Study Questions on a Minibinder for a Bacteroides Exported Protein

Among the many basic and aromatic side chains at this site, the target offers a single acidic one, a glutamate. The target is a putative exported protein from Bacteroides, and the binder is a minibinder of 75 residues. Every structure and every verdict on binding here is computed; none comes from an experiment.

Target sequence: MKTITFFKRVLASAALVSVCGFACATNNGKQFIHNDTMEGGKLVCREIYAMNDAASGILNPVKMYKYSYDTDQQKTVKSTYAWNIFKNTWETESRTVISRYETETSVEYSVWNKEKGSFDLSKKIYIHN
Starting binder: QVIEKRISLSYIKSLVKEGNVKELKKIYKFFSDDDEDEENASFDFAEILGGADDEAKRLRSIFKAESFSKLFKKQ

Structure prediction before any mutation:
């Protein structure tokens, strides 16, 4: 019943699934399935599920990425969410900001600080010509 | 506190041309967490390289080939 209920939830998003499809990848010995949402040929959401027991067919939510694209400011923001199994909800985990300038691109990786209610910058990479 | 790195675009492009997924994954850790799906790295690099150009396309191809190879290494 739980497997059928989960597939009904995935199929209730079927307009999104029929556009995106599932992708299977192996990482650290686990199988991961992606549910991708595309808009205008660009990825806007990727949901990642783990299949720990292929016989049961149960998929456990793990991570979700949301992408926003700002062409005017030459900026792409990737927001990362982790699944909270106790609350059955996605929680903010991290953010990656790609900013494109004339002679370089900066990439800032920030981690959500629950106690402050804000992101703390953790890593920054500069990619230059 | 904040870890900062500087890297040349030409170096990244050379790694893509050579198909050097191992070194590309090391760079990826500067803008992602360690537990992220490696297949997602190719998409994030493609955004850095400006979307749909030839390097971005090669990136997605070499990461897919690496993922496929891992599936068939176990016998």
């Amino acid at each position: 019943m739980k497997t059928i209920t989960f597939f009904k939830r995935v199929l209730a998003s079927a307009a999104l699934v029929s556009v995106c499809g599932f992708a299977c990848a192996t990482n650290n010995g686990k199988q991961f399935i992606h549910n991708d949402t595309m808009e205008g040929g660009k990825l806007v959401c990727r949901e990642i599920y783990a299949m720990n027991d292929a016989a049961s067919g149960i998929l456990n939510p793990v991570k979700m990425y949301k992408y926003s694209y700002d062409t005017d400011q030459q900026k792409t923001v990737k927001s990362t969410y982790a699944w909270n199994i106790f609350k059955n909800t996605w929680e903010t985990e991290s953010r990656t900001v790609i900013s494109r300038y004339e002679t370089e691109t900066s990439v800032e990786y920030s981690v959500w600080n629950k106690e402050k209610g804000s992101f703390d910058l953790s890593k920054k990479i500069y990619i230059h010509n | 506190q904040v870890i900062e790195k500087r890297i040349s675009l030409s170096y990244i492009k050379s790694l893509v041309k050579e198909g050097n997924v191992k070194e590309l994954k090391k760079i990826y850790k500067f803008f992602s967490d360690d537990d992220e799906d490696e297949e997602n790295a190719s998409f994030d690099f493609a955004e850095i390289l400006g979307g749909a150009d030839d390097e971005a396309k090669r990136l997605r191809s070499i990461f897919k080939a690496e993922s496929f190879s891992k599936l068939f290494k176990k016998q």

The lone acid is target Glu104, and in the starting design it forms a salt bridge with binder Arg6. That arginine sits in the binder's first strand, whose backbone pairs with the target strand running from Ser122 to His128. The binder's second and third helices cover more of the same face. Each mutant below is built from the best design so far, and replaces it only if it is predicted to bind better.

1. Would F30M + F31Q help or hurt the interaction with the target?
Result: Neither, really; predicted binding is about the same, and the starting design remains the reference. Both residues sit on the binder's second helix, where Phe30 rests against target Ile125 and Phe31 against target Val107. Met30 keeps the first contact, and Gln31 keeps the second while also reaching Ile125. Methionine is nonpolar like phenylalanine, which probably helps it stay on Ile125.

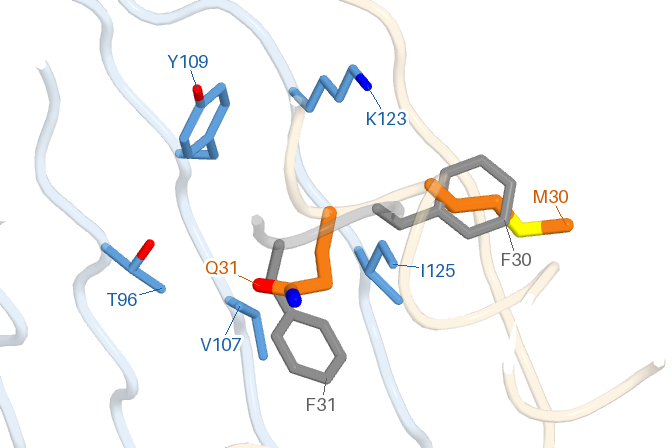
Close-up of F31Q and F30M, old side chains gray and new ones orange, with target Thr96, Val107, Tyr109, Lys123 and Ile125 in blue. Throughout, dashed lines are the polar contacts of just the one model drawn; the text goes by what most predictions agree on, which may be fewer bonds.

2. Relative to the best design so far, is the S8T + E47Q mutant a tighter or a looser binder of the target?
Result: Neither; its predicted affinity matches the reference. Ser8, at the end of the first strand, only grazes target Ile127 and His128, and Thr8 does the same. Glu47, on the third helix, has a salt bridge with target Arg100, a hydrogen bond to Thr76 and packing on Tyr69. Uncharged Gln47 keeps only a backbone hydrogen bond to Arg100. Binder Tyr28 also loses its hydrogen bond to target Lys78. The contacts do not explain why these losses cost so little.

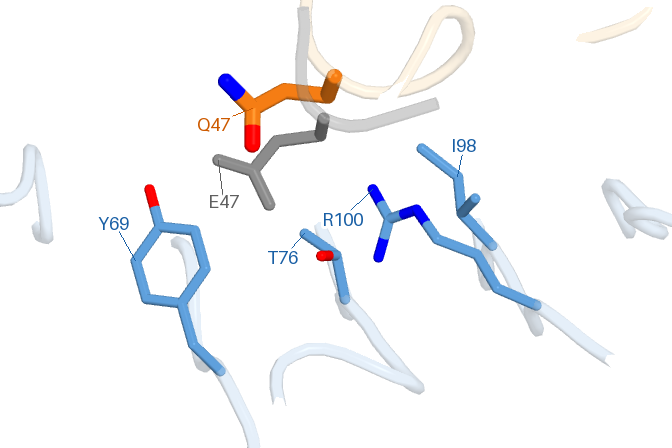
Close-up of E47Q with target Tyr69, Thr76, Ile98 and Arg100.

3. Does I3M + I7K raise binding?
Result: It doesn't; predicted binding is flat. Both mutations fall in the first strand. Met3 keeps the backbone pairing with target Ser122 and Lys124 and adds packing on Lys123. Lys7 keeps the backbone pairing with Tyr126 and His128 but gives up the packing of Ile7 on Ile125 and Ile127. The surviving backbone pairing may be what holds this mutant level.

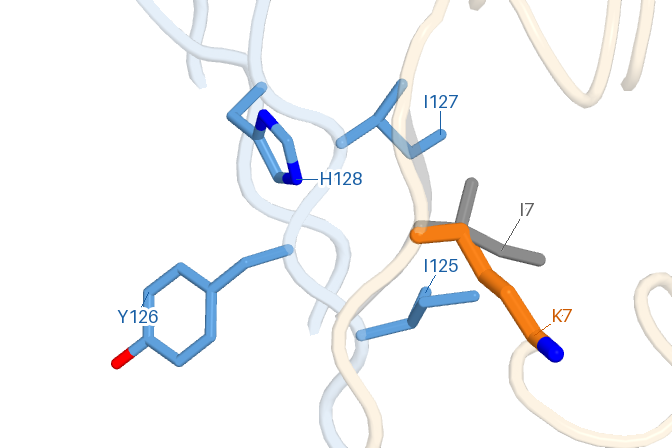
Close-up of I7K with target Ile125, Tyr126, Ile127 and His128.

4. Does E4F + D44K damage binding to the target?
Result: It does; predicted binding suffers. Glu4, in the first strand, lightly touches target Lys124 and Tyr126, while Phe4 packs on Lys124. Asp44, on the third helix, has a salt bridge with target Lys78 and a hydrogen bond to Tyr67. Lys44 loses both and sets a positive charge beside Lys78, though it still packs there and on Thr96. Tyr28 loses its hydrogen bond to Lys78 as well. Repulsion between like charges is a likely contributor, but E4F is not ruled out.

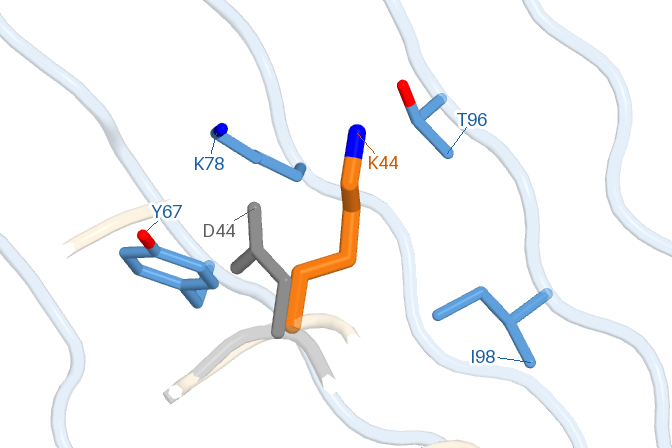
Close-up of D44K with target Tyr67, Lys78, Thr96 and Ile98.

5. Can the R6W + I7T mutant out-bind the best design so far?
Result: No, it is predicted to fall far short. Arg6 pairs with target Glu104 and packs on Tyr126; its neighbor Ile7 packs on Ile125 and Ile127. The model finds no trustworthy placement for the mutant, so its new contacts cannot be read. Tryptophan has no positive charge to offer Glu104, which may matter, but the two mutations are not separated.

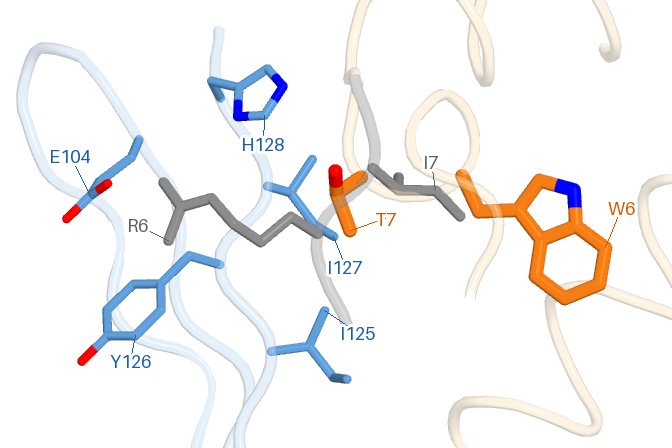
Close-up of I7T and R6W with target Glu104, Ile125, Tyr126, Ile127 and His128.

6. Does S8N + E36V strengthen the binding of the binder to the target?
Result: No, predicted binding stays about the same. Asn8 packs on target His128, which Ser8 merely grazes. Glu36, in the loop before the third helix, brushes target Asn27; Val36 instead packs on Phe32 and Lys63. The contacts do not show why this extra packing brings no gain.

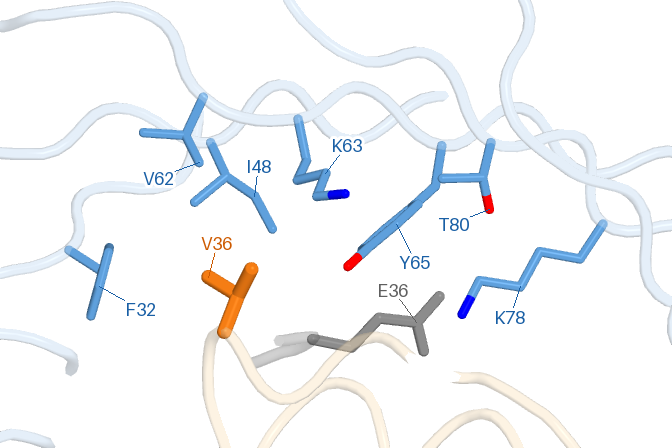
Close-up of E36V with target Phe32, Ile48, Val62, Lys63, Tyr65, Lys78 and Thr80.

7. Would R6K + I12R help or hurt the interaction with the target?
Result: Hurt, and by a large margin in the prediction. Arg6 holds Glu104 as before, and Ile12, on the first helix, packs on target Ile127. Again the modelled complex is too uncertain to give reliable new contacts. Arg12 brings a charge to a spot where two nonpolar side chains meet, a plausible cause, but R6K may share the blame.

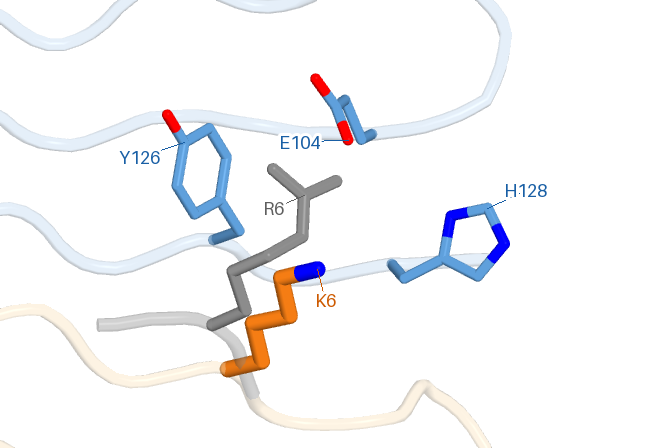
Close-up of R6K with target Glu104, Tyr126 and His128.

8. Relative to the best design so far, is the S67M + L71Y mutant a tighter or a looser binder of the target?
Result: Neither; the predicted affinity is level. Both residues lie in loop near the binder's C-terminal end, where Ser67 skims target Ala25 and Leu71 packs on Thr26. Neither Met67 nor Tyr71 keeps a lasting contact, and Tyr28 loses its hydrogen bond to Lys78. This edge of the interface probably contributes little.

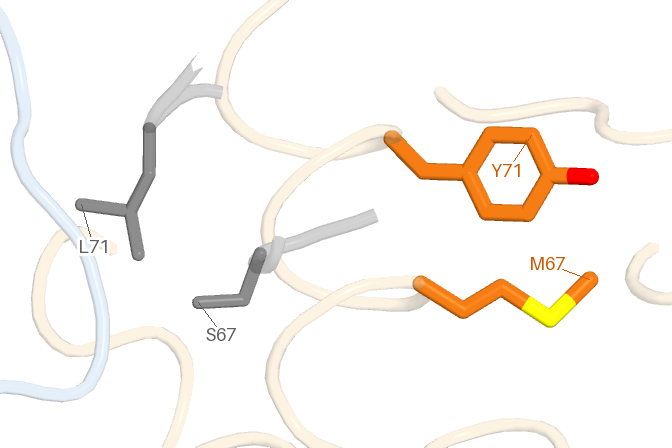
Close-up of L71Y and S67M, with the old binder laid onto the new pose and no target residue near enough to be drawn.

9. Does K5N + S8V raise binding?
Result: It doesn't; it lowers predicted binding greatly. Lys5, in the middle of the first strand, pairs through its backbone with target Lys124 and Tyr126, and Ser8 sits at the strand's end. No dependable pose emerges for the mutant, so the contacts cannot explain the drop. Position 8 accepts threonine and asparagine in earlier mutants, which points suspicion at K5N without proving it.

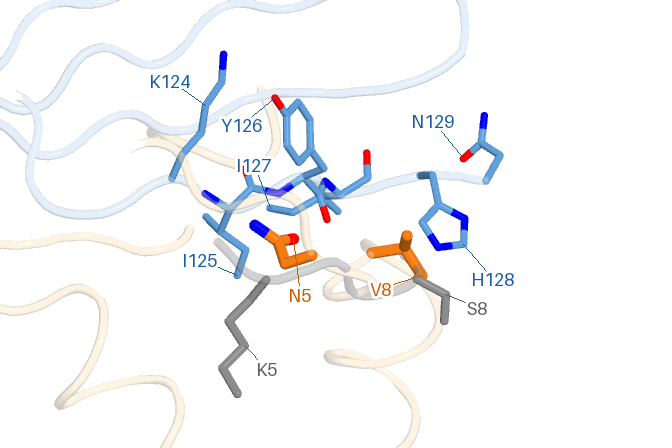
Close-up of K5N and S8V, with the mutant laid onto the earlier design's pose, and target Lys124, Ile125, Tyr126, Ile127, His128 and Asn129.

10. Does I3L + N40T damage binding to the target?
Result: It doesn't; predicted binding improves, and both mutations carry forward in a new best design. Leu3 keeps the backbone pairing with target Ser122 and Lys124. Asn40, on the third helix, hydrogen-bonds to target Arg46 and Tyr67 and packs on Tyr65; Thr40 gives up only the Tyr67 bond. Elsewhere, Glu39 gains a hydrogen bond to target His34 while Tyr28 loses the one to Lys78. This mixed balance does not clearly explain the gain, nor which mutation earns it.

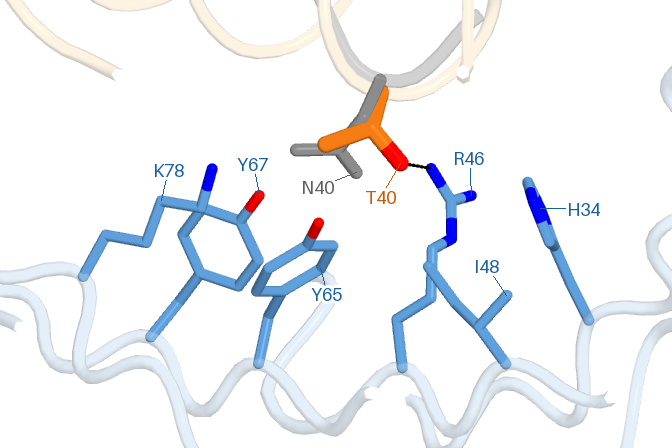
Close-up of N40T with target His34, Arg46, Ile48, Tyr65, Tyr67 and Lys78.

11. Can the F30E + E39Q mutant out-bind the best design so far?
Result: No, it is predicted to fall short. Phe30 packs on target Ile125, but Glu30 only skims Ile125 and Lys123. Gln39 keeps both the hydrogen bond and the packing on target His34. Phe31 and Ser32 gain packing, yet Ile7 comes off Ile127 and Phe31 loses its backbone hydrogen bond to Thr96. A charged side chain suits nonpolar Ile125 poorly, the likeliest reason.

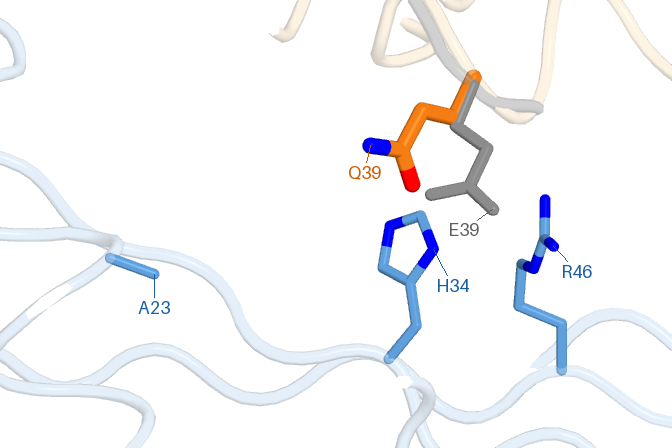
Close-up of E39Q with target Ala23, His34 and Arg46.

12. Does I7V + D44L strengthen the binding of the binder to the target?
Result: Yes, it is predicted to strengthen binding, and the new best design carries both mutations alongside Leu3 and Thr40. Val7 keeps the packing on target Ile125 and Ile127 and the backbone pairing. Leu44 gives up the salt bridge with Lys78 and the hydrogen bond to Tyr67, but still packs on Lys78. Meanwhile Glu36 forms a salt bridge with Lys78, and Glu4 packs on Tyr126, while Glu39 loses His34. Glu36 may be making up for the charge lost at position 44.

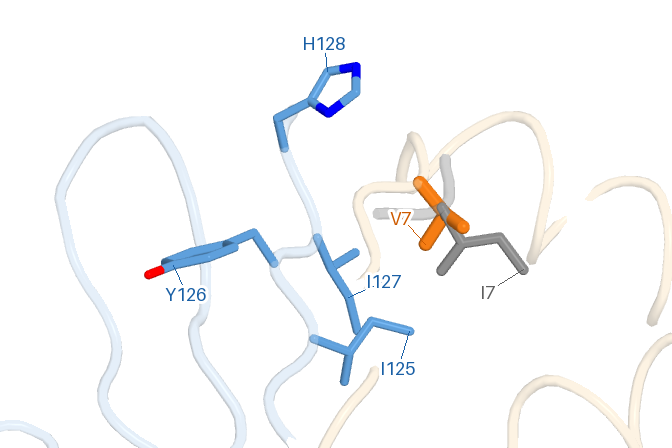
Close-up of I7V with target Ile125, Tyr126, Ile127 and His128.

13. Would F30W + S32G help or hurt the interaction with the target?
Result: Hurt, by prediction. Trp30 still packs on target Ile125, and Gly32, in the loop after the second helix, still grazes Tyr109 but no longer Lys123. The whole pose shifts, however: Glu4 leaves Tyr126, Val7 leaves Ile125, and Phe31 loses its backbone hydrogen bond to Thr96. New hydrogen bonds from Asp33 to Ser94 and Tyr109 do not make up for this. Tryptophan's larger size may drive the shift, but S32G could also contribute.

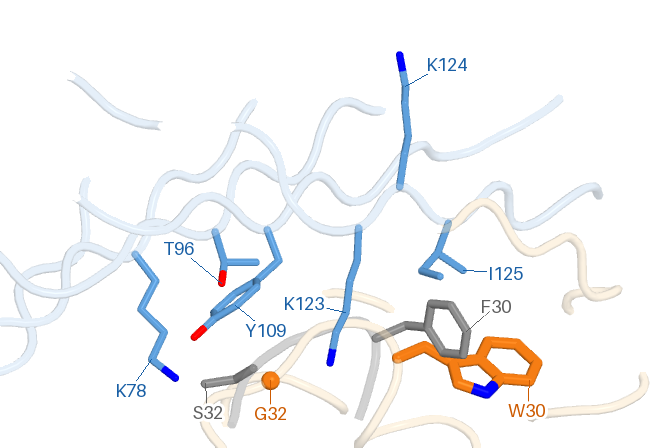
Close-up of F30W and S32G with target Lys78, Thr96, Tyr109, Lys123, Lys124 and Ile125.

14. Relative to the best design so far, is the S32G + G50E mutant a tighter or a looser binder of the target?
Result: Looser, as modelled. Gly32 grazes target Tyr109 and Lys123 just as Ser32 does. Gly50, in the loop after the third helix, has no steady contact, whereas Glu50 forms a salt bridge with Arg100. Asp35 also gains one with Lys63, while Phe72 loses its packing on Phe32. Since Glu47 already pairs with Arg100, a second acid there may add little; the contacts do not explain the decline itself.

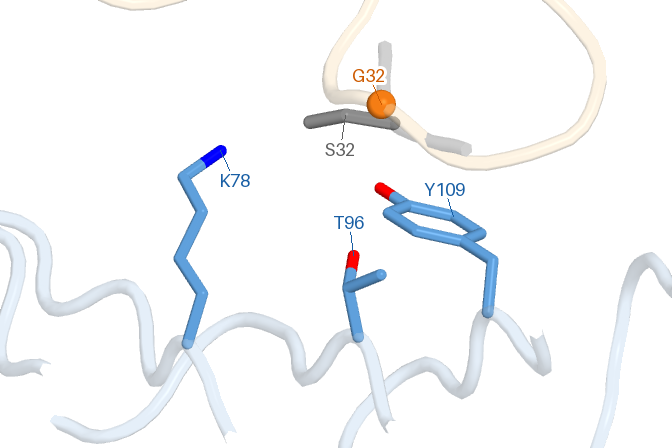
Close-up of S32G with target Lys78, Thr96 and Tyr109.

15. Does L3F + E4L raise binding?
Result: It doesn't; it lowers predicted binding sharply. Phe3 keeps the backbone pairing but loses the packing of Leu3 on target Lys123. Glu4 hydrogen-bonds to and packs on target Tyr126, and Leu4 trades both for packing on Lys124. Phe31 also leaves Ile127, despite new contacts from the third helix. Leucine's side chain has no polar group to offer Tyr126, a probable part of the cost.

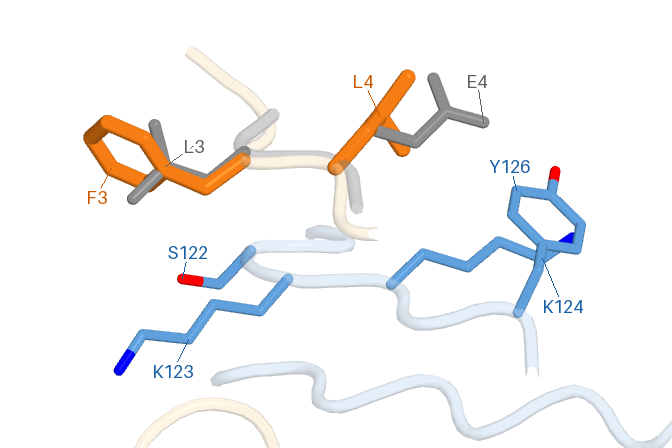
Close-up of L3F and E4L with target Ser122, Lys123, Lys124 and Tyr126.

16. Does R6Y + F43L damage binding to the target?
Result: It does; predicted binding suffers. Tyr6 still packs on target Tyr126 but loses the salt bridge with Glu104. On the third helix, binder Phe43 packs on target Leu43 and Tyr67, while its replacement only skims target Leu43 and Arg46. Phe31 also comes off Ile125 and Ile127, although Asp33 gains hydrogen bonds. Tyrosine's lack of a positive charge is one likely reason, and the weaker contact at position 43 may be another part of the loss.

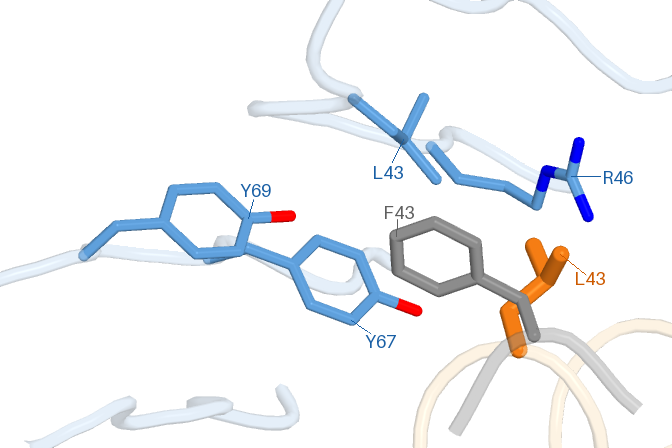
Close-up of F43L with target Leu43, Arg46, Tyr67 and Tyr69.

17. Can the R6K + I27S mutant out-bind the best design so far?
Result: No, it is predicted to fall far short. Lys6 packs on target Tyr126 but makes no salt bridge with Glu104, even though it keeps the positive charge. Ile27, on the second helix, barely meets Ile125, and Ser27 meets nothing steadily. Glu4 also leaves Tyr126, and Phe31 loses its backbone hydrogen bond to Thr96. The lost salt bridge is the likelier cause, though I27S is not cleared.

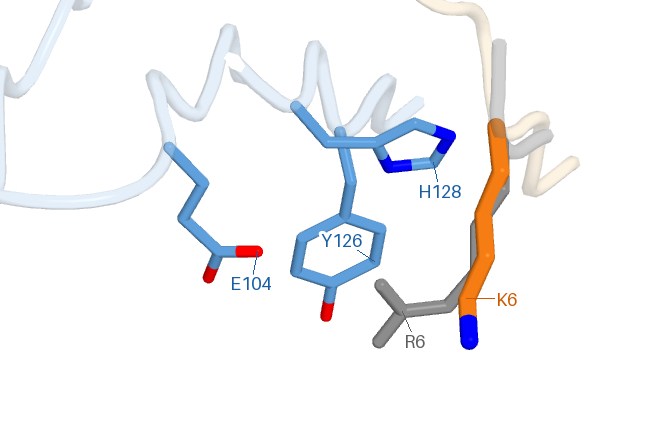
Close-up of R6K with target Glu104, Tyr126 and His128.

The best design overall is the mutant from question 12, which carries I3L + N40T + I7V + D44L and is predicted to bind far better than the starting design.

Final binder: QVLEKRVSLSYIKSLVKEGNVKELKKIYKFFSDDDEDEETASFLFAEILGGADDEAKRLRSIFKAESFSKLFKKQ

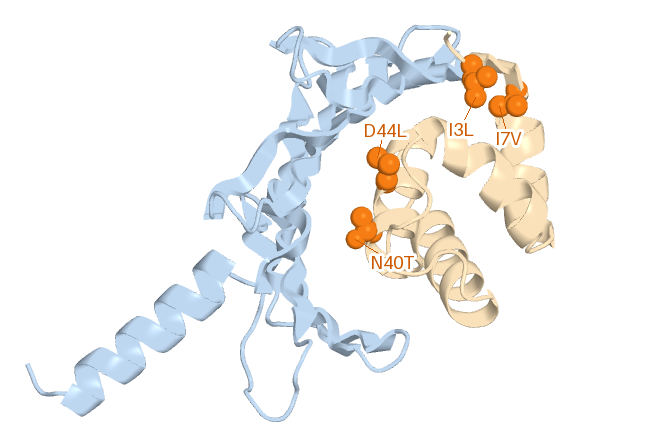
The whole final complex, target pale blue and binder pale orange, with the side chains that differ from the start as orange spheres.

What does this target want from a binder? The predictions favor a first strand that pairs along Ser122 to His128, with arginine at position 6 to meet Glu104. Lysine, tyrosine and tryptophan there all go with losses, though always beside a second mutation. Glutamate at position 4 looks worth keeping, since both nonpolar replacements appear in weaker mutants. Position 3 accepts isoleucine, methionine or leucine; phenylalanine appears only in a poor pair. Position 7 suits valine or isoleucine, and even lysine is tolerated.

On the helices, the predictions favor nonpolar side chains facing nonpolar target residues: isoleucine at 12, phenylalanine or methionine at 30, and phenylalanine at 43. Glutamate or tryptophan at 30 is better avoided, as is arginine at 12, with the usual doubt about paired mutations. Threonine at 40 and leucine at 44 belong to the best design, but neither is tested alone.

Around Lys78, an acidic or nonpolar neighbor at position 44 seems acceptable, and a lysine unwise. Glycine at 32 appears only in weaker mutants, so serine is the safer choice. Finally, new contacts are no guarantee: an added salt bridge at position 50 accompanies a loss, while the loop at 67 and 71 seems free to vary.